# Nanobody mutations at the RuvC interface

The target is the crossover junction endodeoxyribonuclease RuvC from Bacteria candidate phyla.

Target sequence: MIILGIDPGYDRCGFALLSKNISTSEFEVLDFGVITTNKNDIFQDRLCDLGNDISDIINKYSPTILAIEKMFWGANVNNAIRVAEARGVIEFLCRKSGCEIVEYAPTEIKSKLVGHGRAEKFQVQNVLQMRLGLQNIPQPDDAADALAIALLASEEMQN

Starting nanobody, numbered sequentially along the chain: QVQLQESGGGLVQAGGSLRLSCAASGNTSSISVMGWYRQAPGKEREFVAGILGDRTFYADSVKGRFTISRDNAKNTVYLQMNSLKPEDTAVYYCAAILRESGENYWGQGTQVTVSS

Folding the sequences together gives this model.
């Protein structure tokens, strides 16, 4: 089972690829990082660049599950529409390739990984680092957030 | 700097129990998470159990059989291993992760051998 975790955005989009053996529950981190787009390009070209990078990931790793963070209204209202459009591209491409799609609220990620929804960021990162056997906190933060989303999805889909 | 010293490994029959200890020294106030990994011959090192504050978390293969605990006064973490199986045979490593920096520290390892 290969899970693509996504911390959505159009400037920066965190991604993570996690393989889980259902029989043994063993994990392997296949890849993680951040997709960036050129801020000097028009939004529609940035959206194409994001879509192309997501397609490359799908072709390379053949994920069967997309785990993606839900959108909520907050201090970033001015960017919320653009992020929603980027999420639409990602979900379309993953669904078209045959992925099941699961969505998580940020508080849900914290609650299930650390035990409470108001966990500090370093607590989530340290649990993630230990659970996945990483020598350092995964960097950058967007990639770490995507890893956390992928890990949560992998644990919930054990059956 | 953090130093970790494991103890309590040994030979035990299947179905038996062992308790591992990991004493931390040095800059222990900066430690966020402590836990245990293991590495069997010919296999990669795998996560076993961890503790952050009052929260514990376990690999699925050991849930219900192993219990991690901490004695903050002694800066020591314990792994109580019950109902041991031959597949639990491995070198067990203690690990600590510093808050914020994420620096990772390892003990030297202690051998656990479970005979049938």
């Amino acid at each position: 089972m290969i899970i693509l975790g996504i911390d959505p955005g159009y400037d920066r989009c965190g991604f993570a690829l996690l393989s889980k053996n259902i029989s043994t529950s063993e994990f392997e981190v296949l890849d993680f990082g951040v997709i960036t787009t050129n801020k000097n390009d028009i939004f529609q070209d940035r959206l194409c660049d994001l879509g192309n990078d997501i397609s490359d990931i799908i072709n390379k790793y053949s994920p069967t599950i997309l785990a993606i963070e839900k959108m909520f209204w907050g201090a970033n209202v001015n960017n919320a529409i653009r992020v929603a459009e980027a999420r639409g591209v990602i979900e379309f491409l993953c669904r078209k390739s045959g992925c099941e799609i699961v969505e998580y609220a940020p508080t849900e990620i914290k609650s299930k990984l650390v035990g409470h929804g108001r966990a500090e960021k370093f607590q989530v990162q340290n649990v993630l680092q230990m659970r996945l056997g990483l020598q350092n906190i995964p960097q950058p933060d967007d990639a770490a957030d995507a890893l956390a989303i992928a890990l949560l999805a992998s644990e919930e889909m054990q059956n | 700097q953090v130093q970790l010293q494991e103890s309590g490994g040994g030979l035990v029959q299947a179905g038996g129990s062992l308790r591992l200890s990991c004493a931390a020294s040095g800059n222990t106030s900066s430690i966020s998470v402590m836990g245990w990994y293991r590495q069997a011959p010919g296999k990669e090192r795998e996560f076993v159990a961890g503790i952050l504050g009052d929260r514990t978390f376990y690999a699925d293969s050991v849930k219900g059989r192993f219990t991690i605990s901490r004695d903050n006064a002694k800066n020591t973490v314990y792994l109580q291993m019950n109902s041991l199986k031959p597949e639990d045979t491995a070198v067990y490593y203690c690990a600590a992760i510093l808050r914020e920096s994420g620096e990772n520290y390892w003990g030297q390892g202690t051998q656990v051998t479970v005979s049938s």

All structures and binding effects here were computed, and only experiments could confirm them.

## The CDR loops and the target's Q129 region

The first variant combined V33N, R55D, L98S and G102N and was predicted to destabilize the complex severely. It had no reliable binding pose. The nanobody's V33 had rested against target N126 and M130, and its R55 had hydrogen-bonded to the backbone of target G115. A polar group at 33 or the charge reversal at 55 could have hurt, but no single mutation could be blamed.

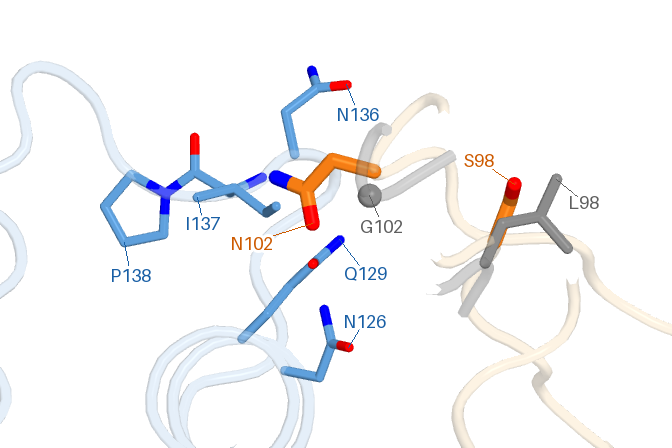
G102N and L98S overlaid on the starting pose near target N126, Q129 and I137, with old side chains gray, new ones orange and target residues blue. Here and below, any dashes link polar atoms that lie close in one sampled model; the discussion ignores those that don't recur across predictions.

G102Q, in CDR3, left predicted stability about the same. Glutamine kept the glycine's backbone hydrogen bond to target Q129, added one to Q125 and lay against I137. There was room for a side chain, though the added contacts brought no clear gain, and the starting design remained the baseline.

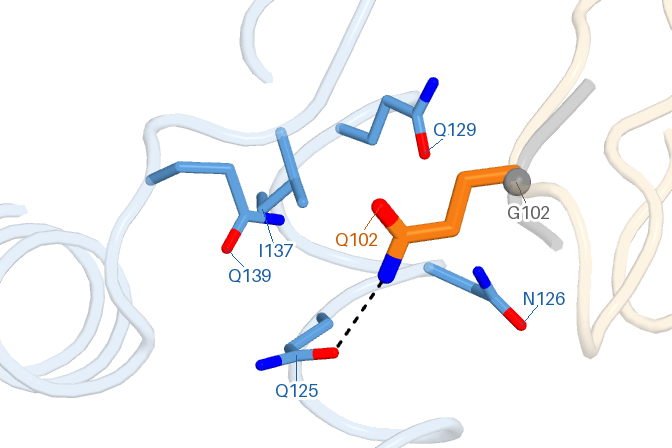
G102Q beside target Q125, Q129 and I137.

N104K, further along CDR3, was predicted to stabilize the complex and became the baseline. Lysine hydrogen-bonded to the backbone of target L134, just as asparagine had. Meanwhile, the nanobody's R55 moved from target G115 to the backbone of K112. The local contacts offered no clear explanation for the gain.

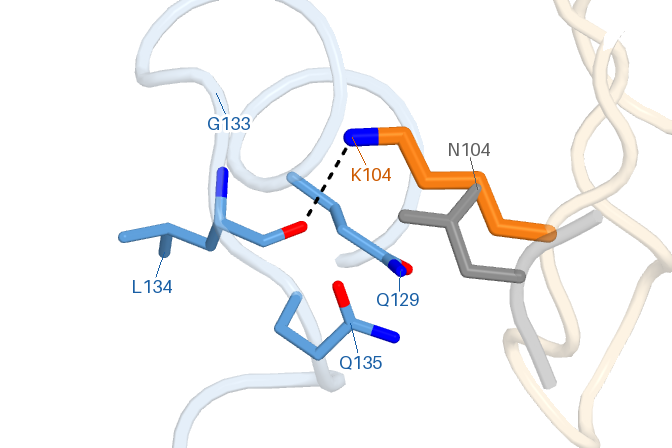
N104K near target G133, L134 and Q135.

## CDR2, CDR3 and the helical face

Predicted stability fell with L52F, in CDR2. Leucine had sat against target Q123, while phenylalanine also reached V114 and V127. Despite the broader contact, a rigid ring may have fitted this space less comfortably than a branched aliphatic chain.

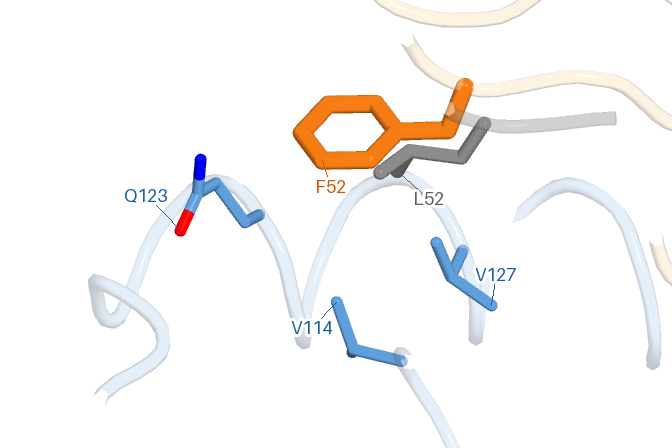
L52F among target V114, Q123 and V127.

L52Y was likewise predicted to destabilize the complex. Tyrosine covered the same target residues as phenylalanine and hydrogen-bonded to Q123, while the nanobody's D60 lost its hold on target S25. Both results suggested that an aromatic ring suited position 52 poorly, so leucine stayed.

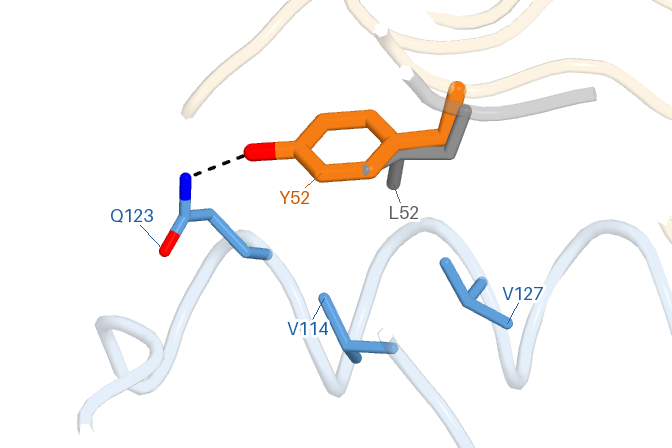
L52Y beside target V114, Q123 and V127.

Together, V33F, G35P, S101Y and G102M were predicted to be strongly destabilizing. No dependable pose emerged. The nanobody's V33 and G35 had both been close to target M130, so a larger ring or a backbone-constraining proline could have disturbed that area, although the individual effects could not be separated.

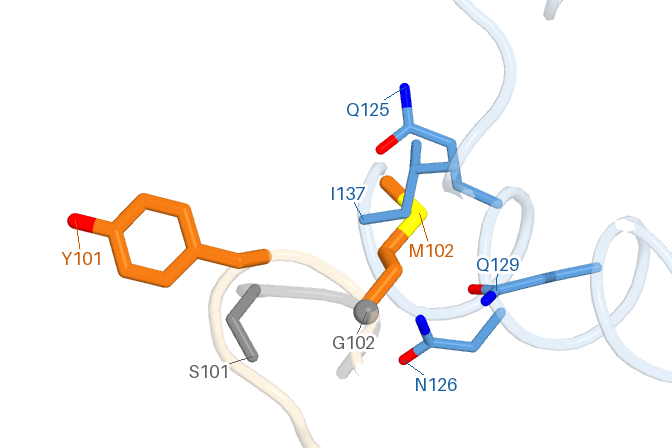
G102M and S101Y overlaid on the baseline pose near target Q125, Q129 and I137.

I97S, in CDR3, caused a large predicted destabilization by itself. Isoleucine had nestled against target N126, Q129 and M130, which serine only grazed, and the framework's Y37 lost contact with target G133. The small polar side chain probably left a gap where hydrophobic bulk had covered the helix.

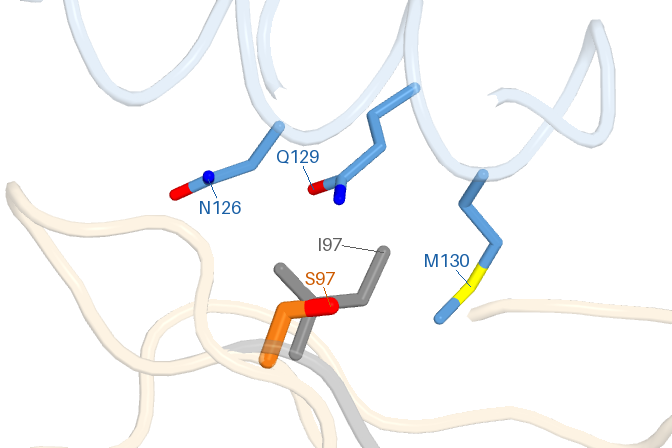
I97S facing target N126, Q129 and M130.

The complex was also predicted to be far less stable with F57Q, in CDR2. Phenylalanine had lain across target V127, M130 and R131, and with glutamine the nanobody could not be placed reliably. An amide is a poor substitute for a broad nonpolar face, which pointed to F57 as an anchor.

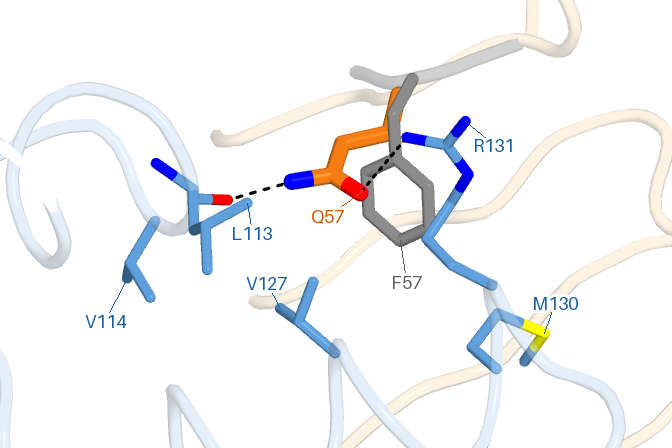
F57Q near target V127, M130 and R131.

G102E was predicted to destabilize the complex, so it too was dropped. Glutamate leaned against target N136, and the backbone hydrogen bond to Q129 disappeared. Since the similarly sized glutamine had been tolerated and kept that bond, the negative charge seemed a likelier problem than bulk.

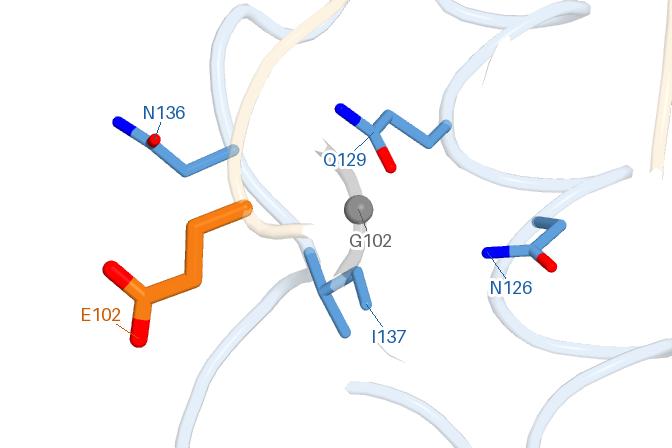
G102E near target Q129, N136 and I137.

## The K112 to G115 stretch and F122

R55Y, in CDR2, was predicted to stabilize the complex and joined N104K in the baseline. Arginine had hydrogen-bonded to the backbone of target K112 and touched V114. Tyrosine bonded to the backbones of both K112 and L113 and lay along L113, V114 and G115. A ring with a polar tip plausibly suited this mix of nonpolar surface and accessible backbone.

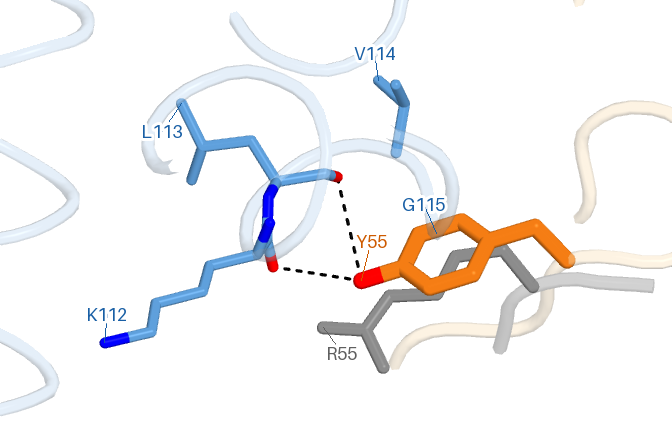
R55Y alongside target K112, L113, V114 and G115.

Y58H, also in CDR2, made no appreciable difference to predicted stability and was not kept at this point. Neither side chain made a lasting contact with the target, consistent with a position outside the interface.

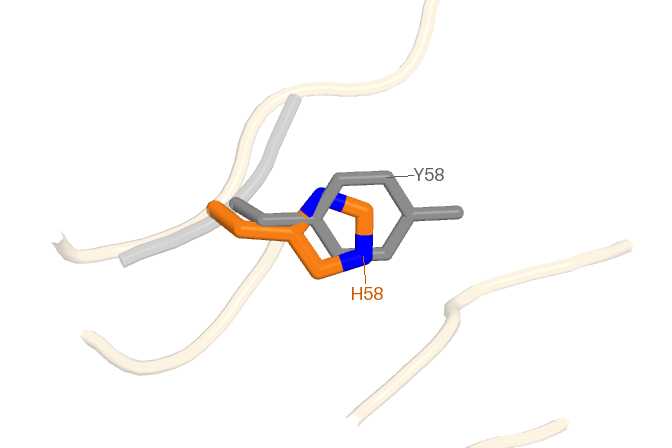
Y58H, with no target residue close enough to be drawn.

Predicted stability also held steady with R99M, in CDR3, leaving the baseline unchanged. Methionine rested on target F122 as arginine had. That contact probably relied on the length of the side chain more than on its positive charge.

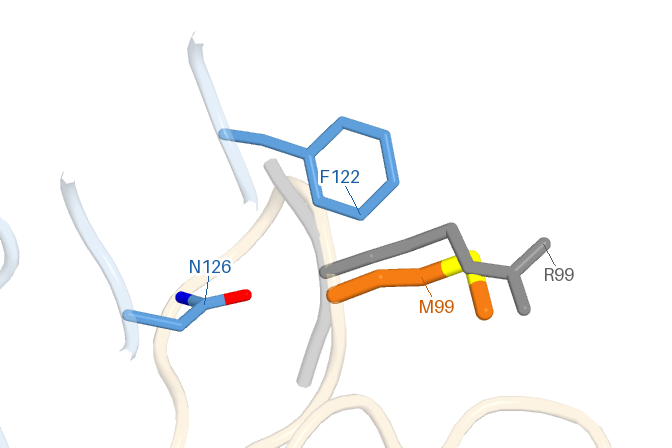
R99M beside target F122 and N126.

A variant carrying G35F, Y55W, I97N and R99Y was predicted to destabilize the complex sharply. It gave no trustworthy pose. Making position 97 polar echoed I97S, and phenylalanine at 35 may have crowded target M130. Tryptophan at 55 also lacked tyrosine's hydroxyl, but none of these mutations was tested alone.

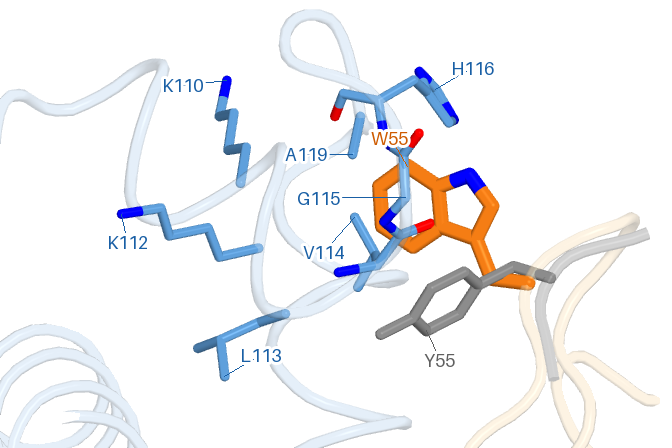
Y55W overlaid on the baseline pose near target K112, L113, V114 and G115.

## The surface around N126 and M130

The combination of S32G, Y58H, R99K and G102H was predicted to stabilize the complex, and all four mutations entered the baseline. Histidine at 102 kept the backbone bond to target Q129, added hydrogen bonds to Q125 and N126, and lay against Q125 and I137. Glycine at 32 gave up serine's contact with target F122 and its bond to N126, which now bonded to the backbone of the nanobody's L98. K99 stayed on target F122, and H58 remained clear of the target.

Histidine's ring can both hydrogen-bond and pack, making it a plausible contributor. Still, G102Q had added contacts without a gain, and the credit belonged to the set.

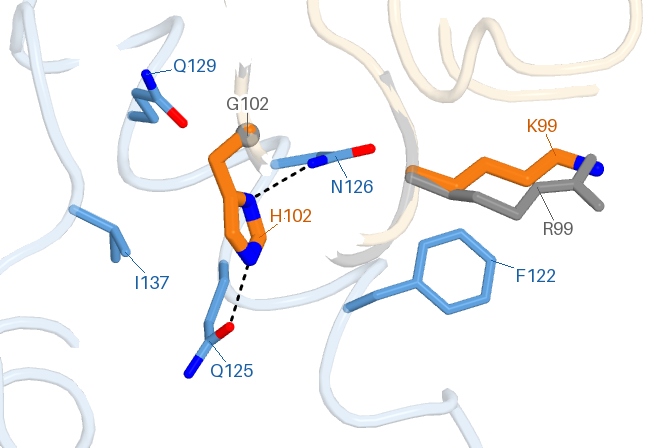
G102H and R99K near target F122, Q125, N126, Q129 and I137.

M34I, in CDR1, was predicted to be roughly neutral and was not carried forward. Both side chains merely brushed target M130, so this conservative swap changed little at the interface.

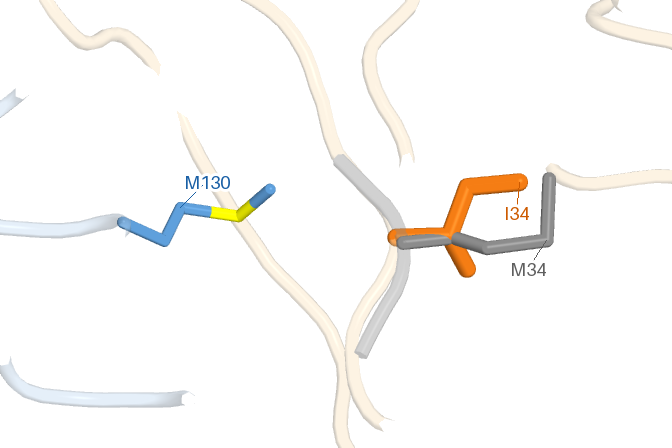
M34I near target M130.

Next door, G35S was predicted to destabilize the complex substantially. Glycine had only skimmed target M130, and serine made no steady contact, but the nanobody's Y37 lost its packing against target M130 and G133. Glycine's lack of a side chain may have let the nanobody close around M130. That would also fit the earlier variants containing proline or phenylalanine here.

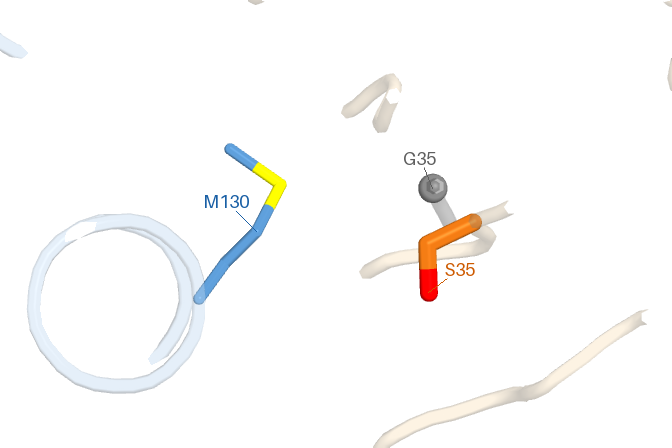
G35S near target M130.

## CDR2 and CDR3 at either end of the helix

With L52D, the complex was predicted to be less stable. In this baseline, leucine sat against target Q123 and V127, and aspartate hardly reached either. A short, charged side chain probably covered this partly nonpolar patch poorly. Taken with the aromatic variants, this suggested a need for a medium-sized aliphatic residue.

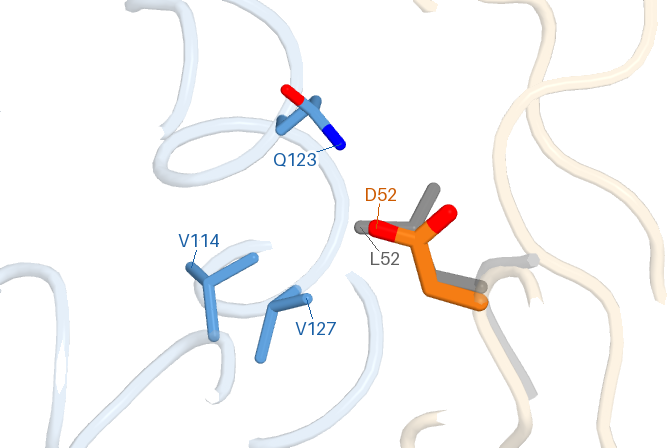
L52D facing target V114, Q123 and V127.

The reversion K104N left predicted stability essentially unchanged, and lysine was retained. Asparagine hydrogen-bonded to the backbone of target Q135 in place of L134, while the nanobody's E100 lost contact with target F122. Lysine's earlier advantage may therefore have been modest or dependent on the surrounding sequence.

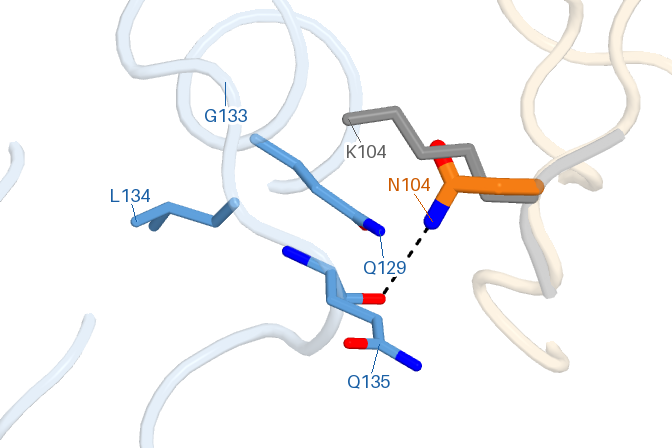
K104N near target L134 and Q135.

## The complete interface

The best design carried S32G, R55Y, Y58H, R99K, G102H and N104K. It had a confidently modelled interface and was predicted to form a far more stable complex than the starting nanobody.

Final sequence: QVQLQESGGGLVQAGGSLRLSCAASGNTSSIGVMGWYRQAPGKEREFVAGILGDYTFHADSVKGRFTISRDNAKNTVYLQMNSLKPEDTAVYYCAAILKESHEKYWGQGTQVTVSS

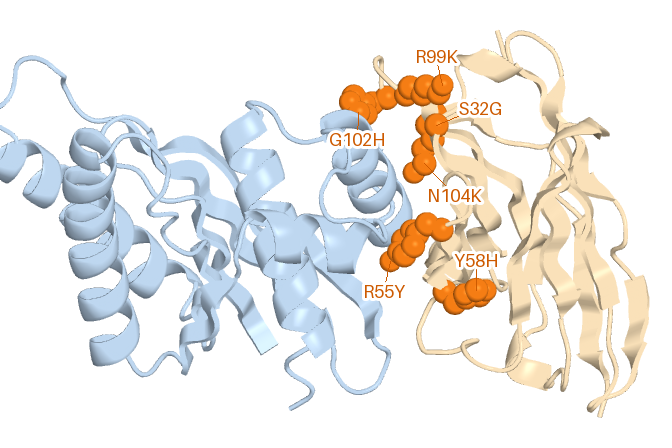
The final complex, with the target pale blue, the nanobody pale orange and side chains that differ from the start as orange spheres.

The predictions favored hydrophobic coverage of the target helix around V127 and M130. The nanobody's F57 and I97 were central to this, with glycine at 35 apparently leaving room for a close fit. V33, Y37 and F47 also surrounded target M130, though none was mutated alone. Leucine suited position 52, against target Q123 and V127.

Around that core, the predictions favored residues that combined packing with hydrogen bonding: tyrosine at 55 along target K112 to G115 and, less certainly, histidine at 102 near target Q125, N126 and I137. Position 104 could reach the target backbone with lysine or asparagine, position 99 accepted long side chains against target F122, and positions 34 and 58 tolerated the swaps tried.

The changes to avoid, by these predictions, were polar replacements at 57 or 97, even a small side chain at 35, aromatic rings or aspartate at 52, and glutamate at 102.